# Designing a nanobody against a winged helix-turn-helix protein from Natroniella

The target is a winged helix-turn-helix domain-containing protein from Natroniella.

Target sequence: MKLNYKIWLENEQGERVMGKGLLALLSFIDQTGSINKAAKELEMSYRAAWGKLNKAEEELGYDLIERRSGGRGGGGSRLTEKGNNLLDKFNKFSKKVDQELNIMFLDFFDR

Starting nanobody: QVQLVESGGGSVQAGGSLRLSCAASGTTLSIDSMGWFRQAPGKEREGVAALLSLFGITYYADSVKGRFTVSLDNAKNTVYLQMNSLKPEDTALYYCAAYESLRLPIRRASEAAYWGQGTQVTVSA

Modelled complex:
Amino acid sequence: MKLNYKIWLENEQGERVMGKGLLALLSFIDQTGSINKAAKELEMSYRAAWGKLNKAEEELGYDLIERRSGGRGGGGSRLTEKGNNLLDKFNKFSKKVDQELNIMFLDFFDR
Amino acid sequence: QVQLVESGGGSVQAGGSLRLSCAASGTTLSIDSMGWFRQAPGKEREGVAALLSLFGITYYADSVKGRFTVSLDNAKNTVYLQMNSLKPEDTALYYCAAYESLRLPIRRASEAAYWGQGTQVTVSA
């Protein structure tokens, strides 16, 4: 028997603002420096990637991506300071949750 | 104190397959991202594949996409690189790297917290 679960964050109106999908998108933007390349890695269109980013930024009330001229293909994109902070905090939080949930799981089901 | 030990390299003919292993050992392996790199003679080291382990997020270089697969066995603290449809251009010394950062690790080799010693892969025509 093994534990499986999902985790995401919502604003006070109950709208999703952070989860695995946005995490992956931000992670690939950080890796590649390009929203277009990140979208390709996730098998989504450039428009869909921007839609996801814009929706998240609207719900959070701050920008996640710096708006700068990068030329065709989205080159030169990078996370804002707040975008980097959100990515780091969600990763660290998720790791801690995973560790504690597995401890609780074993305590309840492997006794 | 973490040590990474690669294994599984060798010689194979074009079209063949190899599976590389990167076994991690130490008092604690809180390794959140893992990468495979390679370096052919006279060429720069390049990132081949990466894994952000908690979320199962993977990345592959365009030259290997569709042919190579990275995976993790948490019970054995071992990362694998399955290499199929090998080409002579894949001939290189293959290294694994581990990062304490919770970011995908291919940006710079200098950010690696730990490196393995490398395992040679040779693909003959």

Every structure and effect described here was computed, by comparing how a structure prediction model scored the interfaces, and nothing was measured in a laboratory. Residues are numbered sequentially along each chain as shown, not by an antibody numbering scheme.

## I57L

The first variant replaced I57, in the binder's CDR2, with leucine, and predicted affinity rose. I57 had sat against A24 and F28, two residues on the target's helices. L57 kept the contact with A24 but no longer rested on F28. Both side chains are greasy and equal in size, differing only in where they branch, so the position stayed suited to a nonpolar patch. The contacts do not explain the gain, since the new residue touched less of the target than the old one. L57 was carried forward.

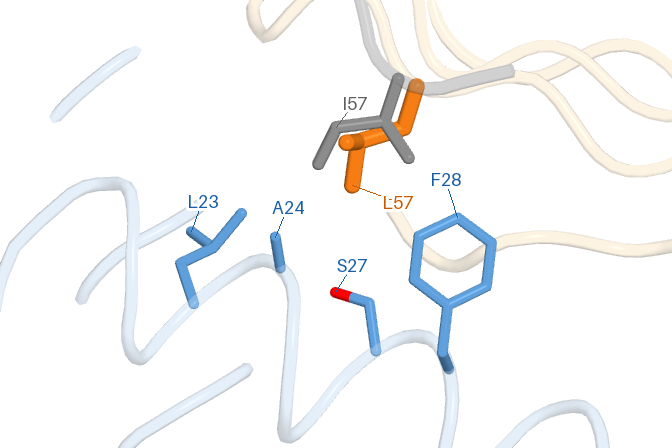
Close-up of I57L, with the old side chain in gray, the new one in orange and the target's L23, A24, S27 and F28 in blue. Dashes in these pictures mark polar contacts in a single prediction; the description keeps to bonds found in a majority of the models.

## I31T and F55W

This variant paired two replacements, I31T in CDR1 and F55W in CDR2, and it scored far above the best design so far. Residue 31 had no steady contact with the target either before or after the change. Position 55 changed much more. F55 had packed on the target's L23, F90 and S94. W55 kept all three and added I7 and K20, along with a hydrogen bond to N91 and one from its own backbone to K20. Tryptophan probably suits this spot because it offers a larger aromatic surface plus a polar N–H group, in a place that has both greasy and polar neighbors. The contacts point to W55, but the two replacements were made together, so I31T may have contributed too. Both were kept.

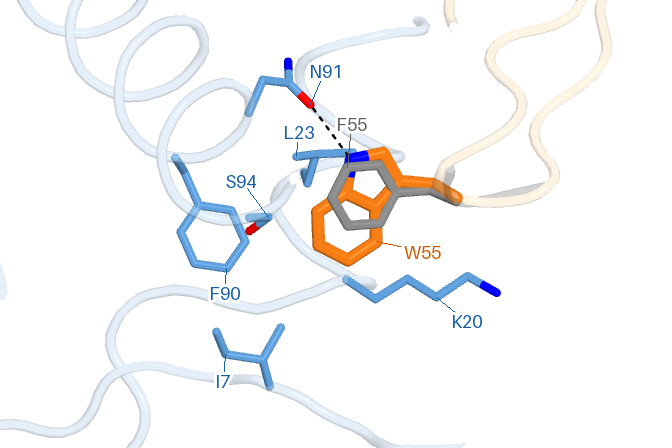
Close-up of F55W, with the target's I7, K20, L23, F90, N91 and S94.

## D32S and W55F

Here D32S in CDR1 was combined with W55F in CDR2, which put the phenylalanine back at position 55. The pair was predicted to be deleterious. D32 had formed a salt bridge with the target's K95, and S32 made no steady contact in its place. F55 still packed on L23, F90 and S94, but the contacts with I7 and K20 and both hydrogen bonds were gone. Serine carries no charge to pair with a lysine, and phenylalanine is smaller than tryptophan and has no polar group, so either change could plausibly have hurt. This variant cannot say how much each one cost. D32 and W55 stayed in the design.

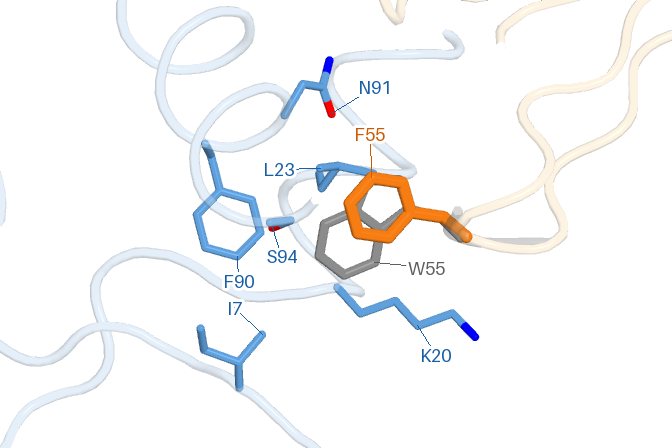
Close-up of W55F, with the target's I7, K20, L23, F90, N91 and S94.

## R103W

R103W, in CDR3, scored below the best design so far. R103 had formed salt bridges with two acidic target residues, D30 and D88, made hydrogen bonds to N84, and packed on L87. W103 lay against S27, D30 and Q31 instead. Nearby, L102 lost the hydrogen bond from its backbone to N91, and L104 lost its contact with F28. The likely reason is charge: tryptophan has plenty of surface but nothing to pair with two aspartates. R103 was retained.

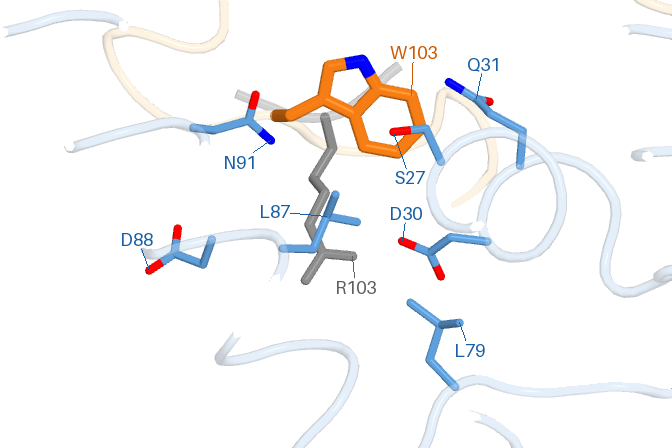
Close-up of R103W, with the target's S27, D30, Q31, L79, L87, D88 and N91.

## L52I

Replacing L52 in CDR2 with isoleucine was predicted to be neutral. L52 sat at the edge of the interface, only grazing the target's S27 and N91, and I52 had no steady contact at all. W55 also gave up its contact with I7. Swapping one nonpolar side chain for another of the same size, where little was being touched, would be expected to matter little. With no gain to keep, the design went on with L52.

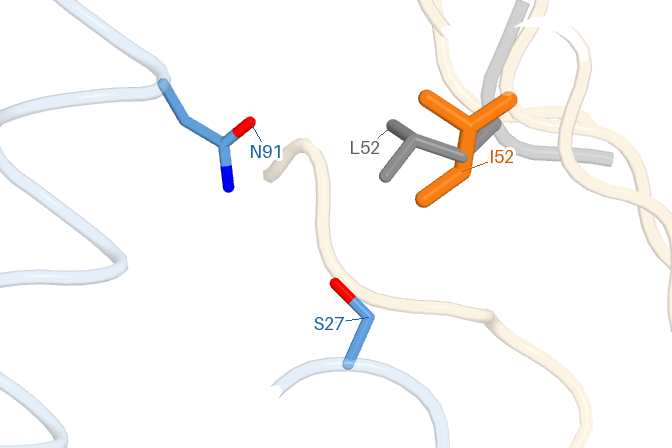
Close-up of L52I, with the target's S27 and N91.

## W55G and L102G

Two side chains were removed at once in this variant, W55G in CDR2 and L102G in CDR3, and predicted affinity fell sharply. W55 had packed on I7, K20, L23, F90 and S94 and hydrogen-bonded to K20 and N91. G55 had no steady contact with the target. L102 had packed on N91 and K95 and made a backbone hydrogen bond to N91, while G102 merely brushed N91. L104 also lost its hold on S27 and F28. Glycine has no side chain with which to fill space, which probably accounts for much of the fall, though the two losses cannot be separated here. Both original residues were kept.

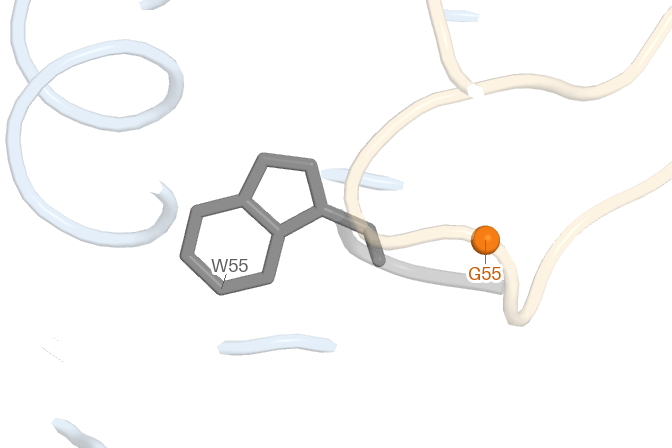
Close-up of W55G, with the old binder laid onto the new pose and no target residue close enough to be drawn.

## L104G

L104G, in CDR3, was predicted to be strongly deleterious. L104 had nestled against S27, F28 and Q31 on the target's helices. G104 had only a faint contact with Q31, and the backbone hydrogen bond from neighboring L102 to N91 disappeared as well. Losing a nonpolar side chain that had rested on the aromatic F28 is a likely cause. The design kept L104.

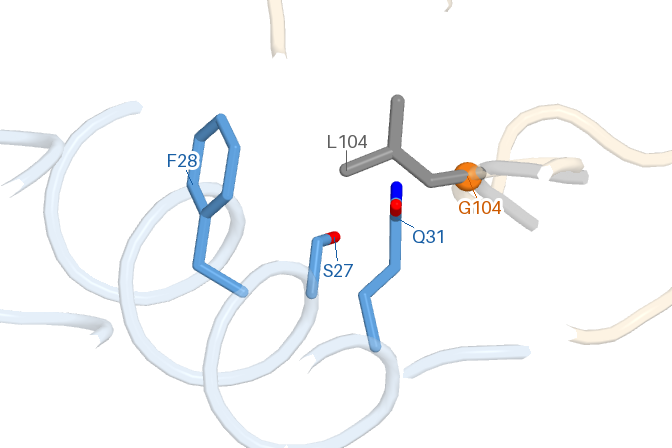
Close-up of L104G, with the target's S27, F28 and Q31.

## R103K

This variant returned to position 103 with lysine, which keeps the positive charge, and it too scored below the best design so far. The salt bridges from R103 to D30 and D88, its hydrogen bonds to N84 and its packing on L87 all gave way to light touches on D30 and N84. Positive charge alone therefore seems not to be enough. Arginine's larger head group, which can form more hydrogen bonds, probably serves this mixed site better. R103 remained.

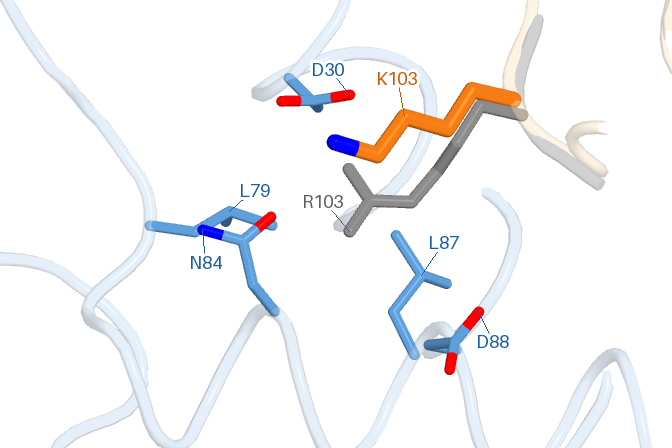
Close-up of R103K, with the target's D30, L79, N84, L87 and D88.

## R103N

Asparagine, a shorter and uncharged polar residue, was also predicted to be harmful at position 103. N103 still packed on L87 but lost both salt bridges and the hydrogen bonds to N84. The backbone bond between L102 and N91 was lost too. Asparagine can form hydrogen bonds but cannot offer a positive charge to D30 and D88, which is the probable weakness here. R103 was again left in place.

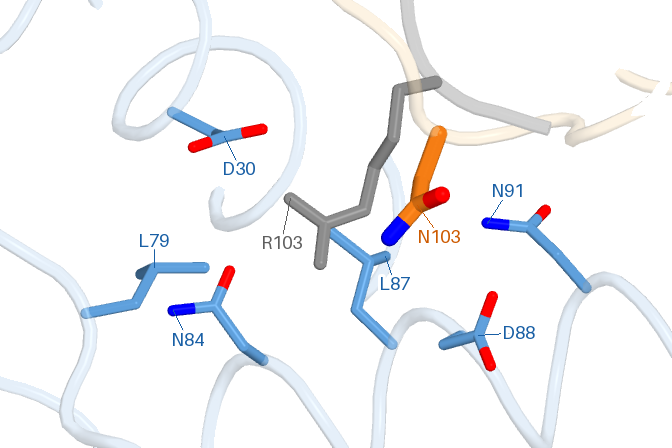
Close-up of R103N, with the target's D30, L79, N84, L87, D88 and N91.

## Y59R

With Y59R, in CDR2, predicted affinity fell. On paper the contacts had improved. Y59 had packed on F28, Q31, T32 and E41, and R59 touched the same four residues while adding a hydrogen bond to Q31 and a salt bridge with E41. The contacts do not explain the result. One possibility is that an aromatic ring is worth more beside F28 than an extra charge pair is beside E41. Y59 stayed.

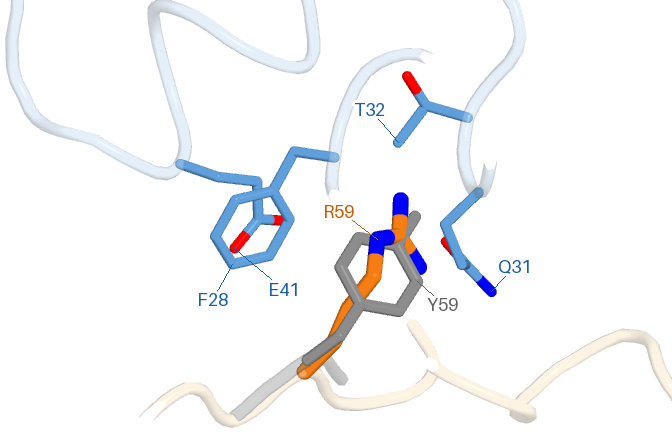
Close-up of Y59R, with the target's F28, Q31, T32 and E41.

## P105G

P105G changed a CDR3 residue that had no steady contact with the target, and it was predicted to be beneficial. G105 itself only skimmed Q31. The neighboring I106 gained a hydrogen bond from its backbone to Q31, though it no longer packed on that residue. Proline is rigid and glycine is flexible, so the replacement may have let the loop settle more favorably. G105 joined the design.

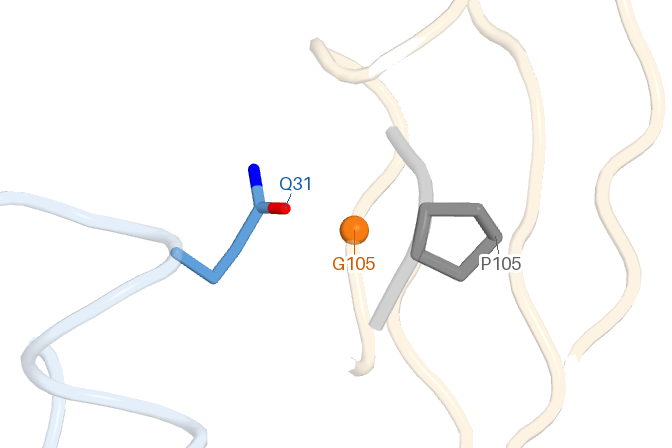
Close-up of P105G, with the target's Q31.

## L52Y

L52Y, in CDR2, scored below the best design so far, even though it reached more of the target. L52 had barely met S27 and N91. Y52 packed on N91 and hydrogen-bonded to it, and R103 gained a contact with D30. Nothing in these contacts accounts for the drop. A bulkier side chain may carry a cost that they do not show. L52 was kept.

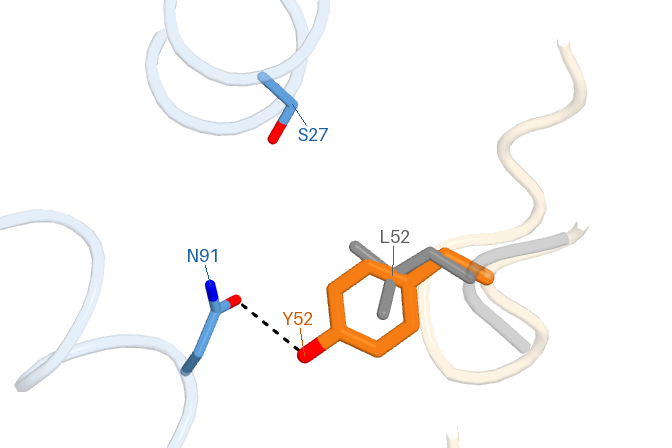
Close-up of L52Y, with the target's S27 and N91.

## L54T

At position 54 in CDR2, replacing leucine with threonine was predicted to be deleterious. L54 had packed on S94, K95 and D98, along one of the target's helices, whereas T54 had only a slight contact with S94. Threonine is smaller and more polar, so it probably covers less of the nonpolar surface that leucine reaches. L54 was not changed.

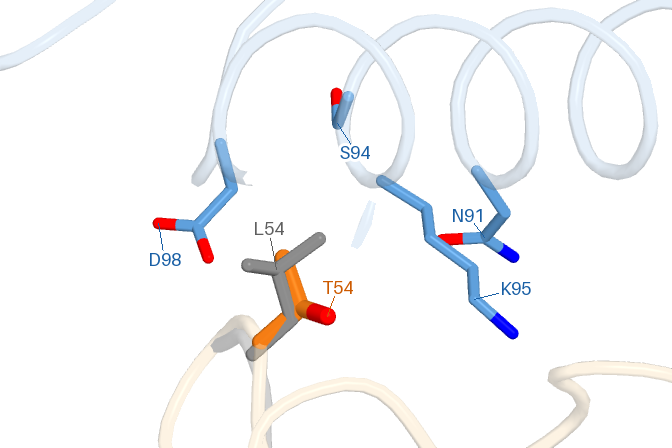
Close-up of L54T, with the target's N91, S94, K95 and D98.

## L54V

Valine at the same position fared worse still against the best design so far, and the predicted loss of affinity was large. V54 held on to S94 and K95 and lost only D98. Valine is nonpolar like leucine but smaller, and lost reach may be part of the reason. The contacts do not explain why it fell further than threonine, which had kept less. L54 remained.

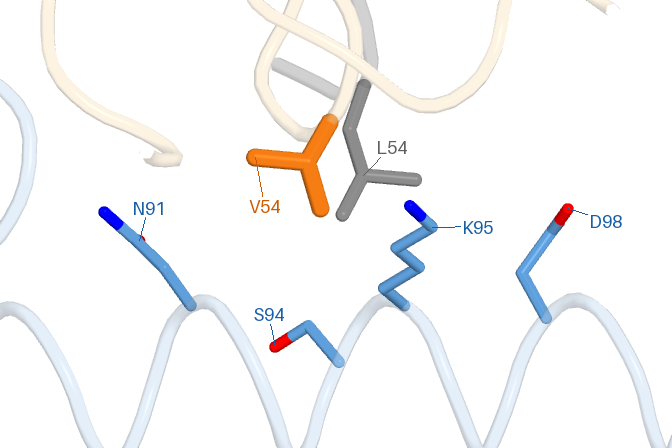
Close-up of L54V, with the target's N91, S94, K95 and D98.

## L104F

Putting phenylalanine in place of L104, in CDR3, made almost no difference to the prediction. L104 had packed on S27 and F28, and F104 kept both and added Q31. Meanwhile L102 lost its contact with K92. Both side chains are large and nonpolar, which probably explains why either is tolerated beside F28. The design continued with L104.

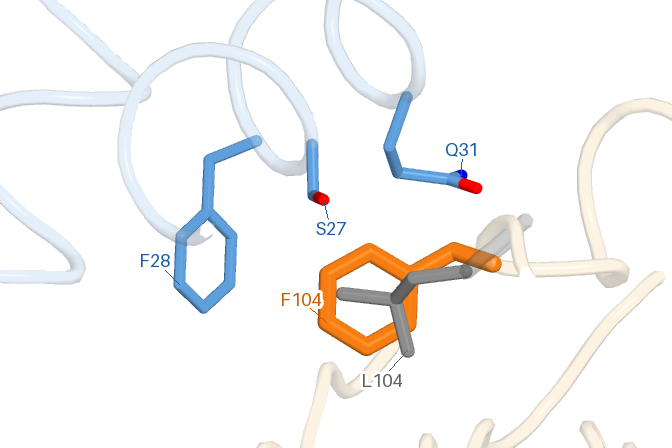
Close-up of L104F, with the target's S27, F28 and Q31.

## W55S

W55S, in CDR2, tested position 55 on its own and was predicted to be highly deleterious. W55 had packed on I7, K20, L23, F90 and S94 and hydrogen-bonded to N91. S55 had only weak contact with K20 and L23, and L57 picking up F28 did not make up for it. Serine is small and polar, so it can hardly replace a broad aromatic surface. W55 was kept.

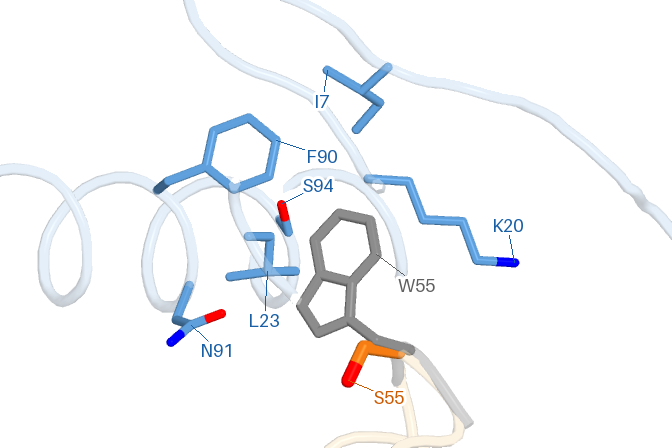
Close-up of W55S, with the target's I7, K20, L23, F90, N91 and S94.

## The final design

The best design overall carries I31T, F55W, I57L and P105G, and it is predicted to bind far more strongly than the starting nanobody.

Final design: QVQLVESGGGSVQAGGSLRLSCAASGTTLSTDSMGWFRQAPGKEREGVAALLSLWGLTYYADSVKGRFTVSLDNAKNTVYLQMNSLKPEDTALYYCAAYESLRLGIRRASEAAYWGQGTQVTVSA

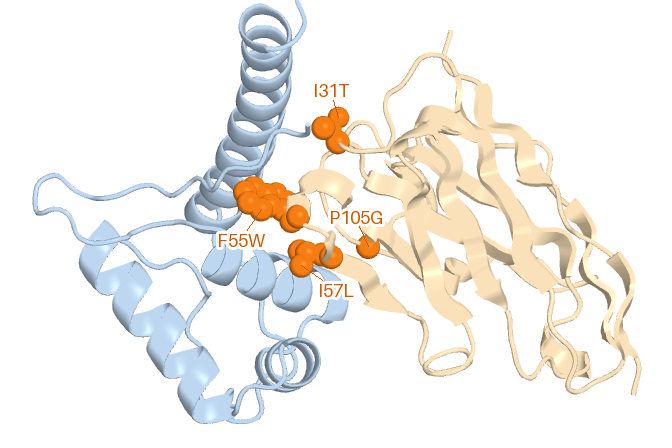
The whole final complex, with the target in pale blue, the binder in pale orange and the side chains that differ from the start shown as orange spheres.

## What this target wants from a binder

The predictions favor a large aromatic residue at position 55, set among the target's I7, K20, L23, F90 and S94. Serine alone was strongly penalized there. Tryptophan looks better than phenylalanine, although those two were only compared alongside changes at other positions.

Position 103 favors arginine, which meets D30, D88, N84 and L87 together. Lysine, asparagine and tryptophan all scored lower, so neither charge, polarity nor bulk alone was enough.

Position 104 needs a sizable nonpolar side chain near S27 and F28. Leucine and phenylalanine did about equally well, and glycine did badly. Position 54 favors leucine over both threonine and valine, so smaller side chains are best avoided there.

At position 57, leucine was preferred to isoleucine, and at 59 tyrosine was preferred to arginine, in both cases for reasons the contacts leave open. Position 52 tolerated isoleucine but not tyrosine, a reminder that added contacts do not guarantee a better prediction. Glycine was favored over proline at 105, perhaps by giving CDR3 more freedom.

Some lessons are less certain. An acidic residue at position 32 makes sense opposite K95, and L102 appears useful beside N91, but both were changed only in combination with W55. The benefit of T31 is likewise unproven. K65 and R107, which pair with E41 and D30, were never varied. Keeping them is a reasonable default rather than a tested conclusion.